A glutamate on a helix was the landmark of this site on a peroxiredoxin from Pseudomonadota, placing a negative charge beside a patch of hydrophobic side chains. The binder was a nanobody (VHH). Every structure and outcome here was computed, and none was measured in an experiment.

Target sequence: KKPMDFSLQQALKKGPVVLYFFPAAFTKGCTLEAHDFAEATDQFNKLGATVVGVTAGNIDQVDKFSEVECRNKFAVAADPGAKVAGEYQTQMQMNGKTLSDRTSFVIAPDGKILLSYTDRNPDAHIEKTMAAVKQYAQTHS

Starting nanobody: QVQLQESGGGLVQAGGSLRLSCAASGNDFSLRSYGWYRQAPGKEREFVAAIDIDGKTNYADSVKGRFTISRDNAKNTVYLQMNSLKPEDTAVYYCASGFRLYWGQGTQVTVSS

Modelled complex:
């Protein structure tokens, strides 16, 4: 058994984590954001950060989404019922379903929240998360 | 690195109220989210409530409207105000840091009928 918190704890041992929630696999905005994070993953990793995506929508497609749209550059976890999203205060309701909102966290290894950014538009998430990771790296090299 | 200590548990009659406190160590309290979880005998630990660094909250459906989570950044303390208590709320209540990285030892709440 590997609950989501167990995997996050392991990633935080290596450095800060970019944990981003998105509403559903294979929707237009979520696909664009996944491509953006996949393109940026090498830079995040160079700065010591691990990228993890989480979604409650179309969760039976998450493995395919990770392979096709994220090109296996980072892990994507399924969040059935948006339980983790609820615990991280980023749930939303859409068409009678409980899903995550589009929120990106940057989390320091000790759990401090360096960024909490919610924006349904996917465009700024890379810029905001990268800025937070760079700031952390500058003060913790 | 973060230490959490719950207090305020006890025995209360159904319909009553109880306020739990969670004292957190460290000067970084305002940069962390916190939550309350509970575990009844023979059951898995379940989510109760959480509050983030901006004060946004979320609650399990079973406690919405009855429980209120809050934080006092000046006192490094998280609270859970529990109203209209039911025997089904009987459990050990745990304070946890956001992302469930650090846990307190728990405090027993028993609601008698």
């Amino acid at each position: 058994k590997k609950p989501m918190d167990f995997s996050l704890q392991q990633a935080l041992k290596k450095g800060p984590v970019v944990l981003y929630f998105f509403p559903a696999a294979f929707t237009k905005g979520c696909t664009l954001e996944a491509h953006d994070f996949a393109e940026a993953t090498d830079q995040f990793n160079k700065l010591g950060a691990t990228v993890v995506g989480v979604t409650a929508g179309n969760i039976d497609q998450v493995d395919k989404f990770s392979e096709v749209e994220c090109r296996n550059k980072f892990a994507v976890a399924a969040d059935p019922g948006a339980k983790v999203a609820g615990e991280y205060q980023t749930q939303m309701q859409m068409n009678g379903k409980t899903l995550s909102d589009r929120t990106s966290f940057v989390i320091a290894p000790d759990g401090k929240i360096l960024l909490s950014y919610t924006d349904r538009n996917p465009d700024a998430h890379i810029e905001k998360t990268m800025a937070a990771v760079k700031q952390y790296a500058q003060t913790h090299s | 690195q973060v230490q959490l200590q719950e207090s305020g548990g006890g025995l209360v009659q159904a319909g009553g109220s109880l306020r739990l406190s969670c004292a957190a160590s460290g000067n970084d309290f305002s940069l962390r989210s916190y939550g309350w979880y509970r575990q009844a005998p023979g059951k898995e630990r379940e989510f109760v409530a959480a509050i983030d660094i901006d004060g946004k909250t979320n609650y399990a459906d079973s406690v919405k409207g009855r429980f209120t989570i809050s934080r006092d950044n000046a006192k490094n303390t998280v609270y859970l105000q529990m109203n209209s208590l039911k025997p089904e709320d009987t459990a050990v209540y745990y304070c946890a840091s956001g992302f469930r990285l650090y846990w307190g030892q728990g405090t027993q709440v028993t609601v008698s009928s």

Numbering is sequential along each chain and follows no antibody scheme. The target's glutamate, Glu87, initially met the binder's Tyr37 and Phe47 in the framework and Arg100 in CDR3. CDR1 lay along the target loop from Asp110 to Ile113, while CDR2 reached the target's Gly86 and Gln89. Each trial made replacements in the baseline, meaning the best design so far.

## Trial 1

Replacing Phe99 with Tyr and Tyr102 with Ser, both in CDR3, made the modelled interaction far weaker. Phe99 had rested in the target's hydrophobic patch of Leu8, Tyr88, Ile107 and Ile113, and Tyr102 had hydrogen-bonded to the backbone of target Asp110. The variant could not be placed reliably. Burying a hydroxyl or removing a ring might each have been costly, but the two effects could not be separated.

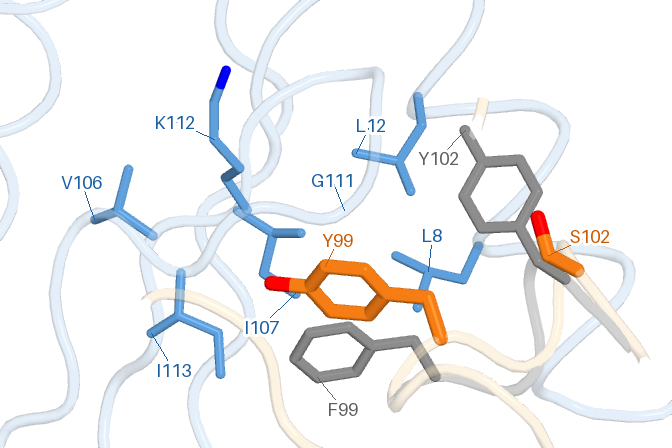
Phe99 to Tyr and Tyr102 to Ser, overlaid on the baseline pose near target Leu8, Ile107 and Ile113, with old side chains gray, new ones orange and target residues blue. Only one of the repeated predictions is pictured each time, with dashes for its possible hydrogen bonds; the text goes by what most predictions agree on, which may be fewer bonds.

## Trial 2

Ser33 to Thr in CDR1, with Phe99 to Ile and Arg100 to Lys in CDR3, greatly weakened the modelled interaction. Ser33 had only grazed target Ile113, whereas Phe99 had covered the hydrophobic patch and Arg100 had formed a salt bridge with target Glu87. Branched isoleucine may fit poorly where a flat ring sat, although no dependable pose emerged to support that idea.

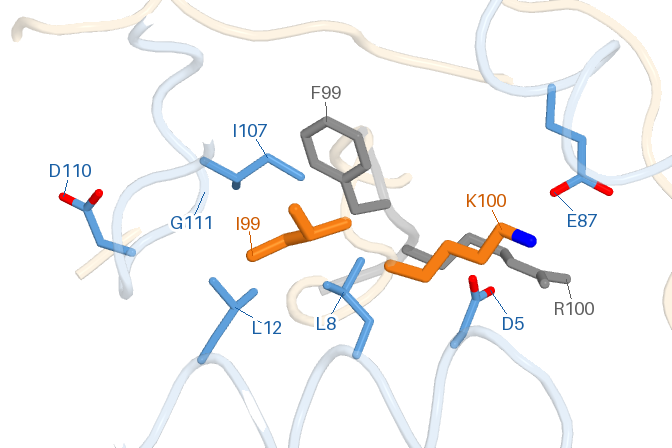
Phe99 to Ile and Arg100 to Lys, overlaid on the baseline pose near target Leu8, Glu87 and Ile107.

## Trial 3

With Ile53 to Tyr in CDR2 and Leu101 to Met in CDR3, the modelled interaction became much weaker. Ile53 had leaned against target Ile113, and Leu101 against target Gln9 and Leu12. The variant's position was uncertain, so a poor fit of the bulkier ring or the more flexible methionine remained conjecture.

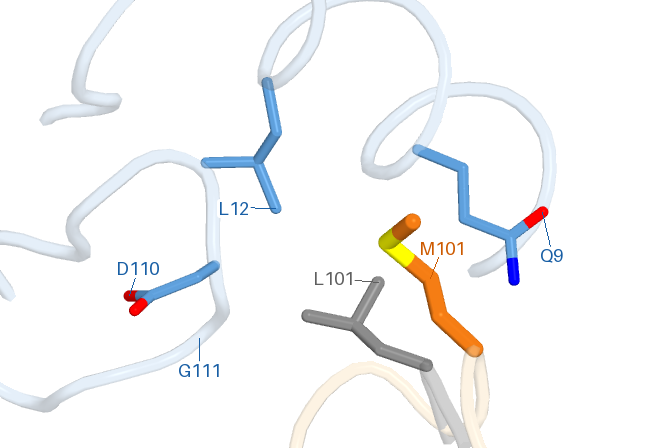
Leu101 to Met, overlaid on the baseline pose beside target Gln9 and Leu12.

## Trial 4

Asp52 to Asn in CDR2 strengthened the modelled interaction and was carried forward. The aspartate had simply rested against target Gln89, while the asparagine formed a hydrogen bond with it. An amide has nearly the shape of a carboxylate but is neutral and can donate hydrogen bonds, which probably suited this polar spot.

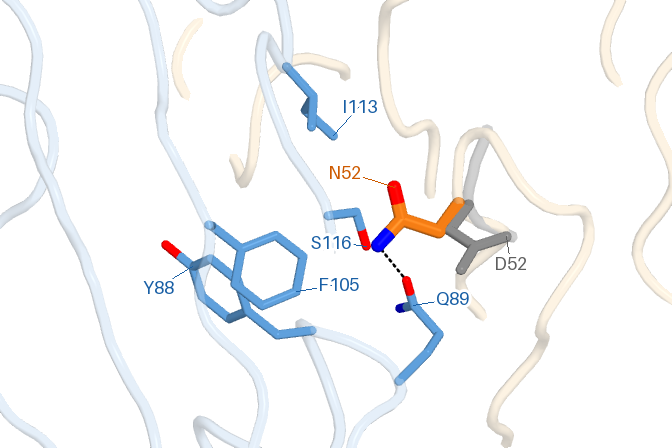
Asp52 to Asn with target Tyr88, Gln89 and Ser116.

## Trial 5

Lys56 to Gln in CDR2 and Phe99 to Ile in CDR3 left the modelled interaction far weaker, with no trustworthy pose. Lys56 had made only glancing contact with target Gln89 and Thr118. Suspicion therefore fell on the loss of the Phe99 ring from the hydrophobic patch, a change shared with trial 2, though neither trial isolated it.

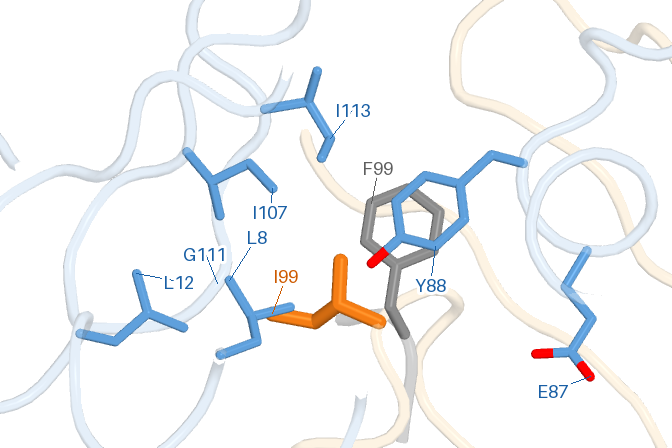
Phe99 to Ile among target Leu8, Tyr88, Ile107 and Ile113.

## Trial 6

Ser33 to His in CDR1, Asp54 to Asn in CDR2 and Arg100 to Gly in CDR3 gave a stronger modelled interaction, and all three entered the baseline. Where serine had hardly reached the target, His33 hydrogen-bonded to target Gln89 and the backbone of Glu87. Gly100 gave up the salt bridge to target Glu87, but its backbone bonded to target Gln9. Position 54 had no lasting contact in either form.

Nearby, the binder's Asn52 switched its hydrogen bond from target Gln89 to Ser116, and its Lys56 settled against Gln89 and bonded to that residue's backbone. The new polar network apparently outweighed the lost salt bridge, but the credit belonged to the set as a whole.

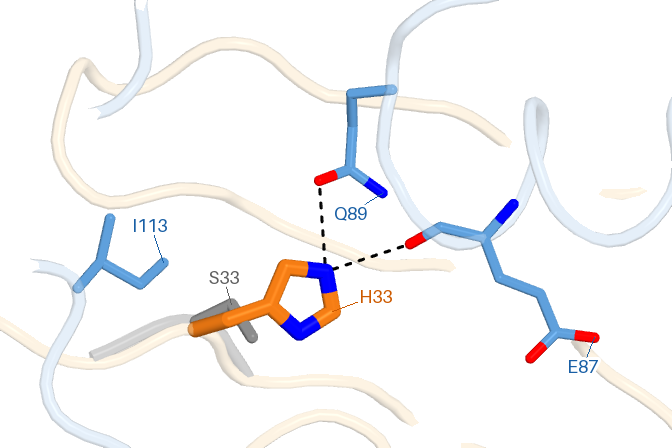
Ser33 to His with target Glu87, Gln89 and Ile113.

## Trial 7

After Asn58 to Asp in CDR2, the modelled interaction got weaker. Asn58 had touched target Gly86 and Gln89 and hydrogen-bonded to the Gly86 backbone. Aspartate kept only the packing against Gly86, and the binder's Asn52 also lost its bond to target Ser116. A carboxylate cannot donate a hydrogen bond to a backbone carbonyl, and its charge may have been unwelcome near target Glu87.

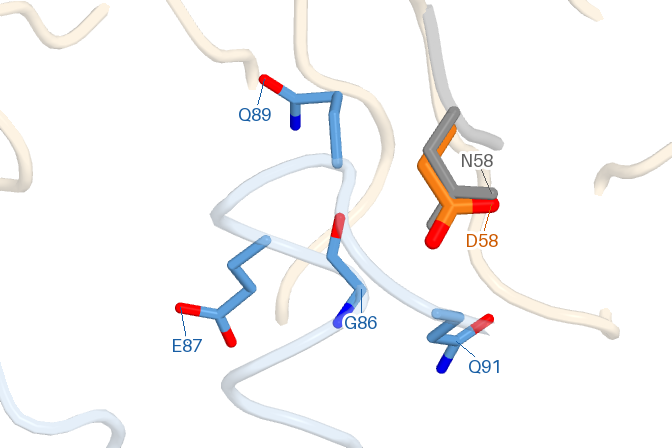
Asn58 to Asp beside target Gly86, Glu87 and Gln89.

## Trial 8

Arg32 to Tyr and Tyr34 to Phe, both in CDR1, made the modelled interaction stronger, and the pair was kept. Arg32 had formed a salt bridge with target Asp110 but had also sat close to the positive charge of target Lys112. Tyr32 preserved a hydrogen bond to the Asp110 backbone and lay against target Gly111 and Lys112. Elsewhere in the binder, Asn52 moved its bond from target Ser116 to the Tyr88 backbone, and Asn58 lost touch with target Gln89.

Trading charge repulsion for ring packing was a plausible source of the gain. Position 34 made no steady contact before or after, although it could have influenced the loop's shape.

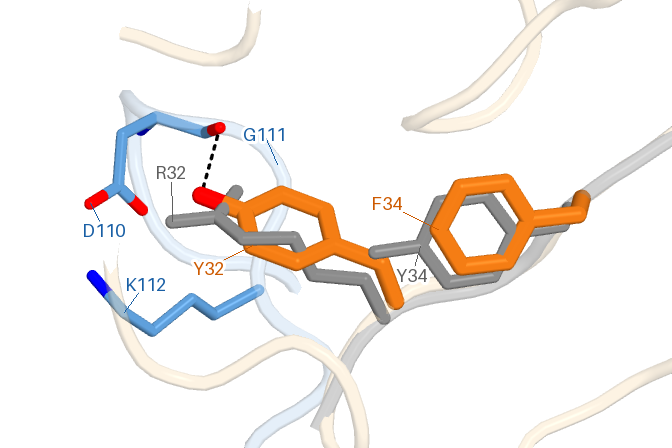
Arg32 to Tyr and Tyr34 to Phe, with target Asp110, Gly111 and Lys112.

## Trial 9

Leu101 to Ala in CDR3 sharply weakened the modelled interaction. Leucine had covered Gln9 and Leu12 on a target helix, whereas alanine only brushed Gln9. The binder's Asn52 and Lys56 also lost their bonds to the target backbone at Tyr88 and Gln89. This suggested that the larger side chain both buried hydrophobic surface and helped keep the rest of the nanobody seated.

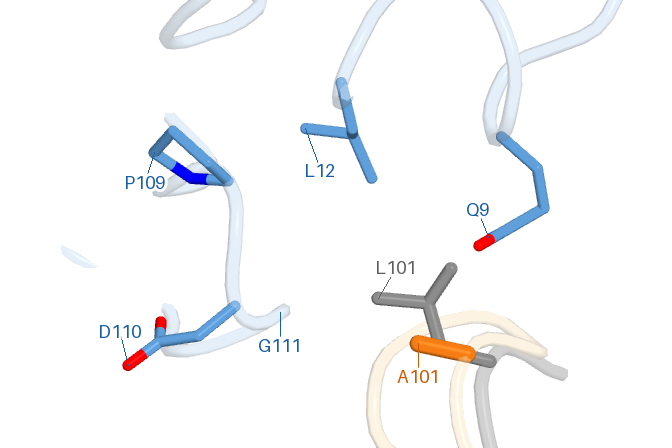
Leu101 to Ala near target Gln9, Leu12 and Pro109.

## Trial 10

The CDR1 replacements Leu31 to Asp and Tyr32 to His produced a far weaker modelled interaction. Asp31 retained leucine's contact with target Lys112 and its backbone-to-backbone bond with target Ile113. His32 still lay against target Gly111 and Lys112 but lacked the bond to the Asp110 backbone, and the binder's Asn52 lost its bond to target Tyr88. Histidine's shorter reach and the cost of partly burying an aspartate could both have contributed.

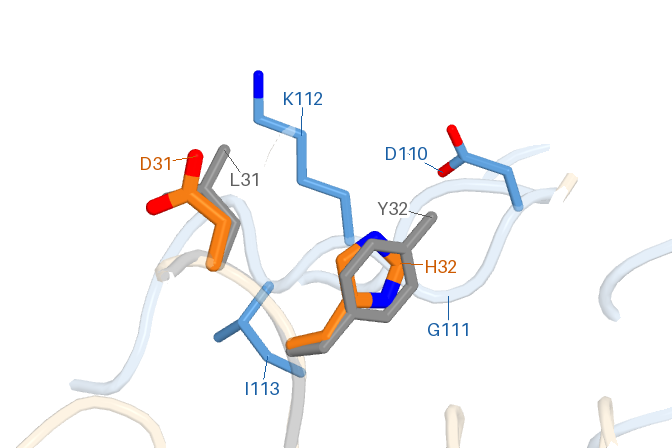
Leu31 to Asp and Tyr32 to His along the target loop from Asp110 to Ile113.

## Trial 11

Phe99 to Arg, alone in CDR3, made the modelled interaction much weaker. Arginine still touched target Leu8 and Tyr88 and gained a salt bridge with Glu87, but it let go of Ile107 and Ile113. The binder's His33 lost its hydrogen bonds to target Glu87 and Gln89, and its Tyr37 lost the bond to Glu87. New packing by His33 and Asn52 did not make up for this. The charge pair seemed a poor exchange for hydrophobic coverage and an established polar network.

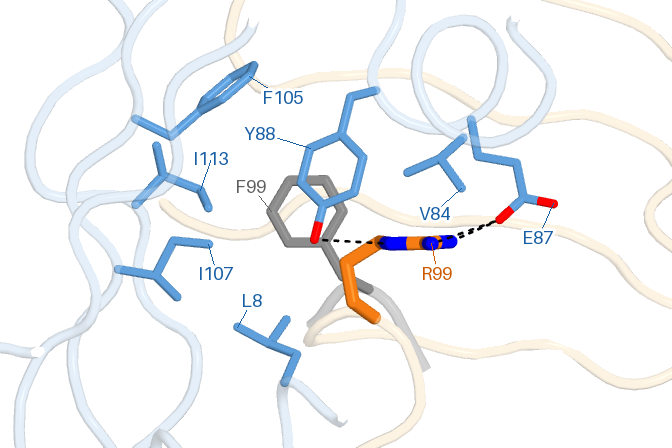
Phe99 to Arg among target Leu8, Glu87, Tyr88, Ile107 and Ile113.

## Trial 12

Leu31 to Phe in CDR1, with Ala50 to Gly and Lys56 to Glu in CDR2, left the modelled interaction essentially unchanged, so the baseline stood. Phe31 made the same contacts as leucine, and position 50 stayed at the fringe. Glu56 lost lysine's backbone bond and close packing at target Gln89.

The binder's His33 exchanged its hydrogen bonds for packing against target Tyr88, Phe105 and Ile113, while its Asn52 lost the bond to Tyr88. Added packing may have roughly balanced the polar losses.

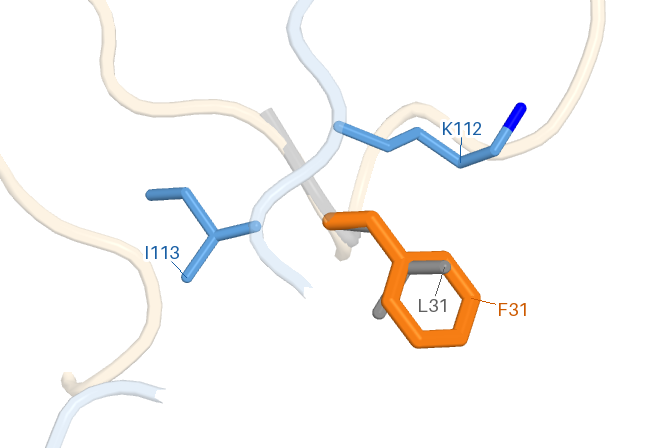
Leu31 to Phe beside target Lys112 and Ile113.

## Trial 13

Combining Thr57 to Asn in CDR2 with Phe99 to Met and Leu101 to Tyr in CDR3 weakened the modelled interaction greatly. Position 57 only skimmed target Gln89 in either form. Met99 reached the same hydrophobic residues as phenylalanine, while Tyr101 kept target Gln9 but lost Leu12. In the binder, Asn52 lost its hydrogen bond and Asn58 its packing, though His33 gained contact with target Tyr88. The missing Leu12 contact echoed trial 9, but methionine may also have filled the patch less snugly than a rigid ring.

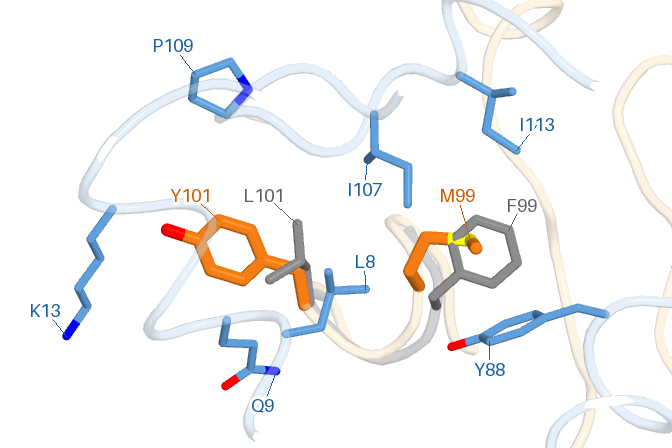
Phe99 to Met and Leu101 to Tyr near target Leu8, Gln9, Tyr88 and Ile107.

## Trial 14

Asn52 to Asp and Asn58 to Asp in CDR2, together with Phe99 to Tyr in CDR3, yielded a weaker modelled interaction. The aspartates lost the asparagines' bonds to the target backbone at Tyr88 and Gly86, and the binder's Tyr37 no longer bonded to target Glu87. Tyr99 retained phenylalanine's hydrophobic contacts. The missing amide donors offered the simplest explanation, although a cost from the added hydroxyl could not be excluded.

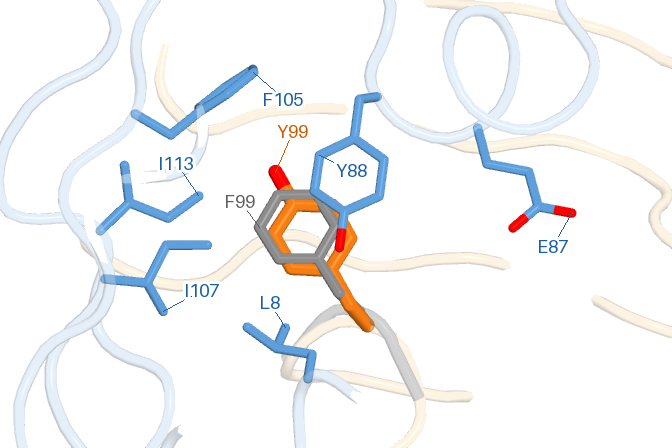
Phe99 to Tyr among target Leu8, Tyr88, Ile107 and Ile113.

## Trial 15

With Tyr32 to Arg in CDR1 and Phe99 to Arg in CDR3, the modelled interaction grew far weaker, and no convincing placement was found. The replacements removed one ring from target Gly111 and Lys112 and another from the hydrophobic patch. Arg99 had been very damaging alone, and Arg32 may have restored the repulsion with target Lys112.

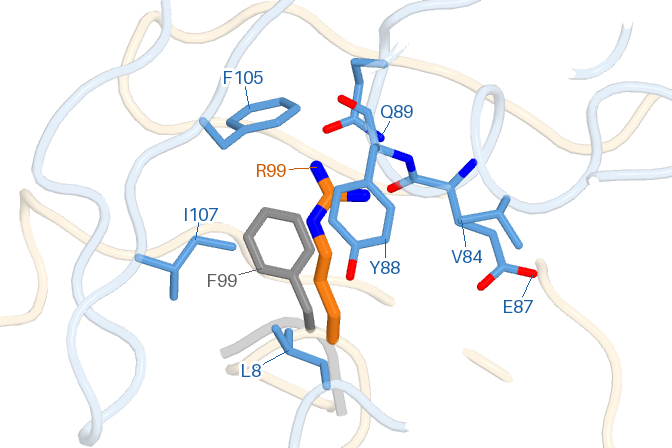
Phe99 to Arg, overlaid on the baseline pose near target Leu8, Glu87, Tyr88 and Ile107.

## Trial 16

Asp28 to Asn in CDR1 and Asn58 to Asp in CDR2 led to a much weaker modelled interaction. Asn28 stayed against target Lys112 without the salt bridge, and Asp58 again lacked the bond to the target's Gly86 backbone. The binder's Tyr37 and Lys56 also lost their bonds to target Glu87 and Gln89. The drop exceeded that from Asp58 alone, hinting that the salt bridge mattered, although that earlier trial had a different baseline.

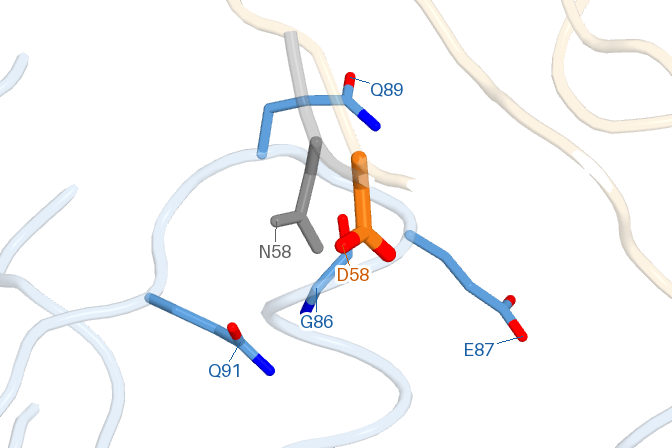
Asn58 to Asp with target Gly86, Glu87, Gln89 and Gln91.

## The resulting design

The best design was the one from trial 8, carrying Arg32 to Tyr, Ser33 to His, Tyr34 to Phe, Asp52 to Asn, Asp54 to Asn and Arg100 to Gly. Its modelled interaction was far stronger than that of the starting nanobody, and its interface was predicted with confidence.

Final nanobody: QVQLQESGGGLVQAGGSLRLSCAASGNDFSLYHFGWYRQAPGKEREFVAAININGKTNYADSVKGRFTISRDNAKNTVYLQMNSLKPEDTAVYYCASGFGLYWGQGTQVTVSS

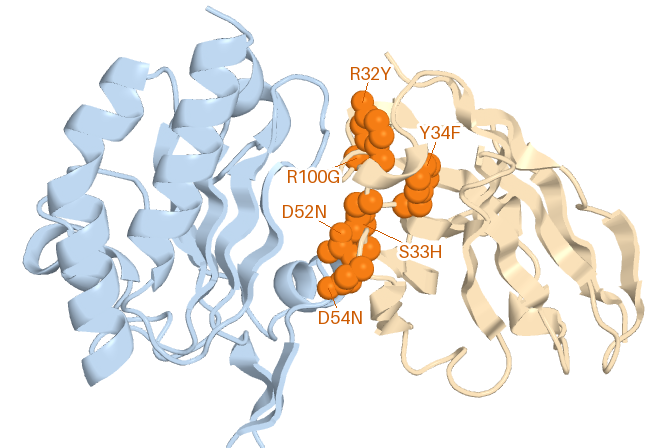
The whole final complex, with the target pale blue, the binder pale orange and side chains that differ from the start as orange spheres.

## What this target wanted

The predictions favored a hydrophobic anchor in CDR3, with Phe99 against target Leu8, Tyr88, Ile107 and Ile113, and Leu101 against target Gln9 and Leu12. Arginine at 99 and alanine at 101 were each very costly alone, and every combination that altered either position also fared worse.

Along the target's Gly86 to Gln89, they favored hydrogen-bond donors. Asparagine outperformed aspartate at binder positions 52 and 58, and His33, Lys56 and framework Tyr37 completed the network. At the target's Asp110 to Ile113 loop, the preferred binder offered an acid at 28, a hydrophobic side chain at 31 and tyrosines at 32 and 102, although that evidence came from combined replacements.

The features to avoid were acids facing the target backbone from CDR2, charge or lost bulk in the hydrophobic anchor, and probably positive charge beside target Lys112. Salt bridges alone were a poor guide: predicted binding improved in designs that gave them up at positions 32 and 100 while gaining packing or hydrogen bonds.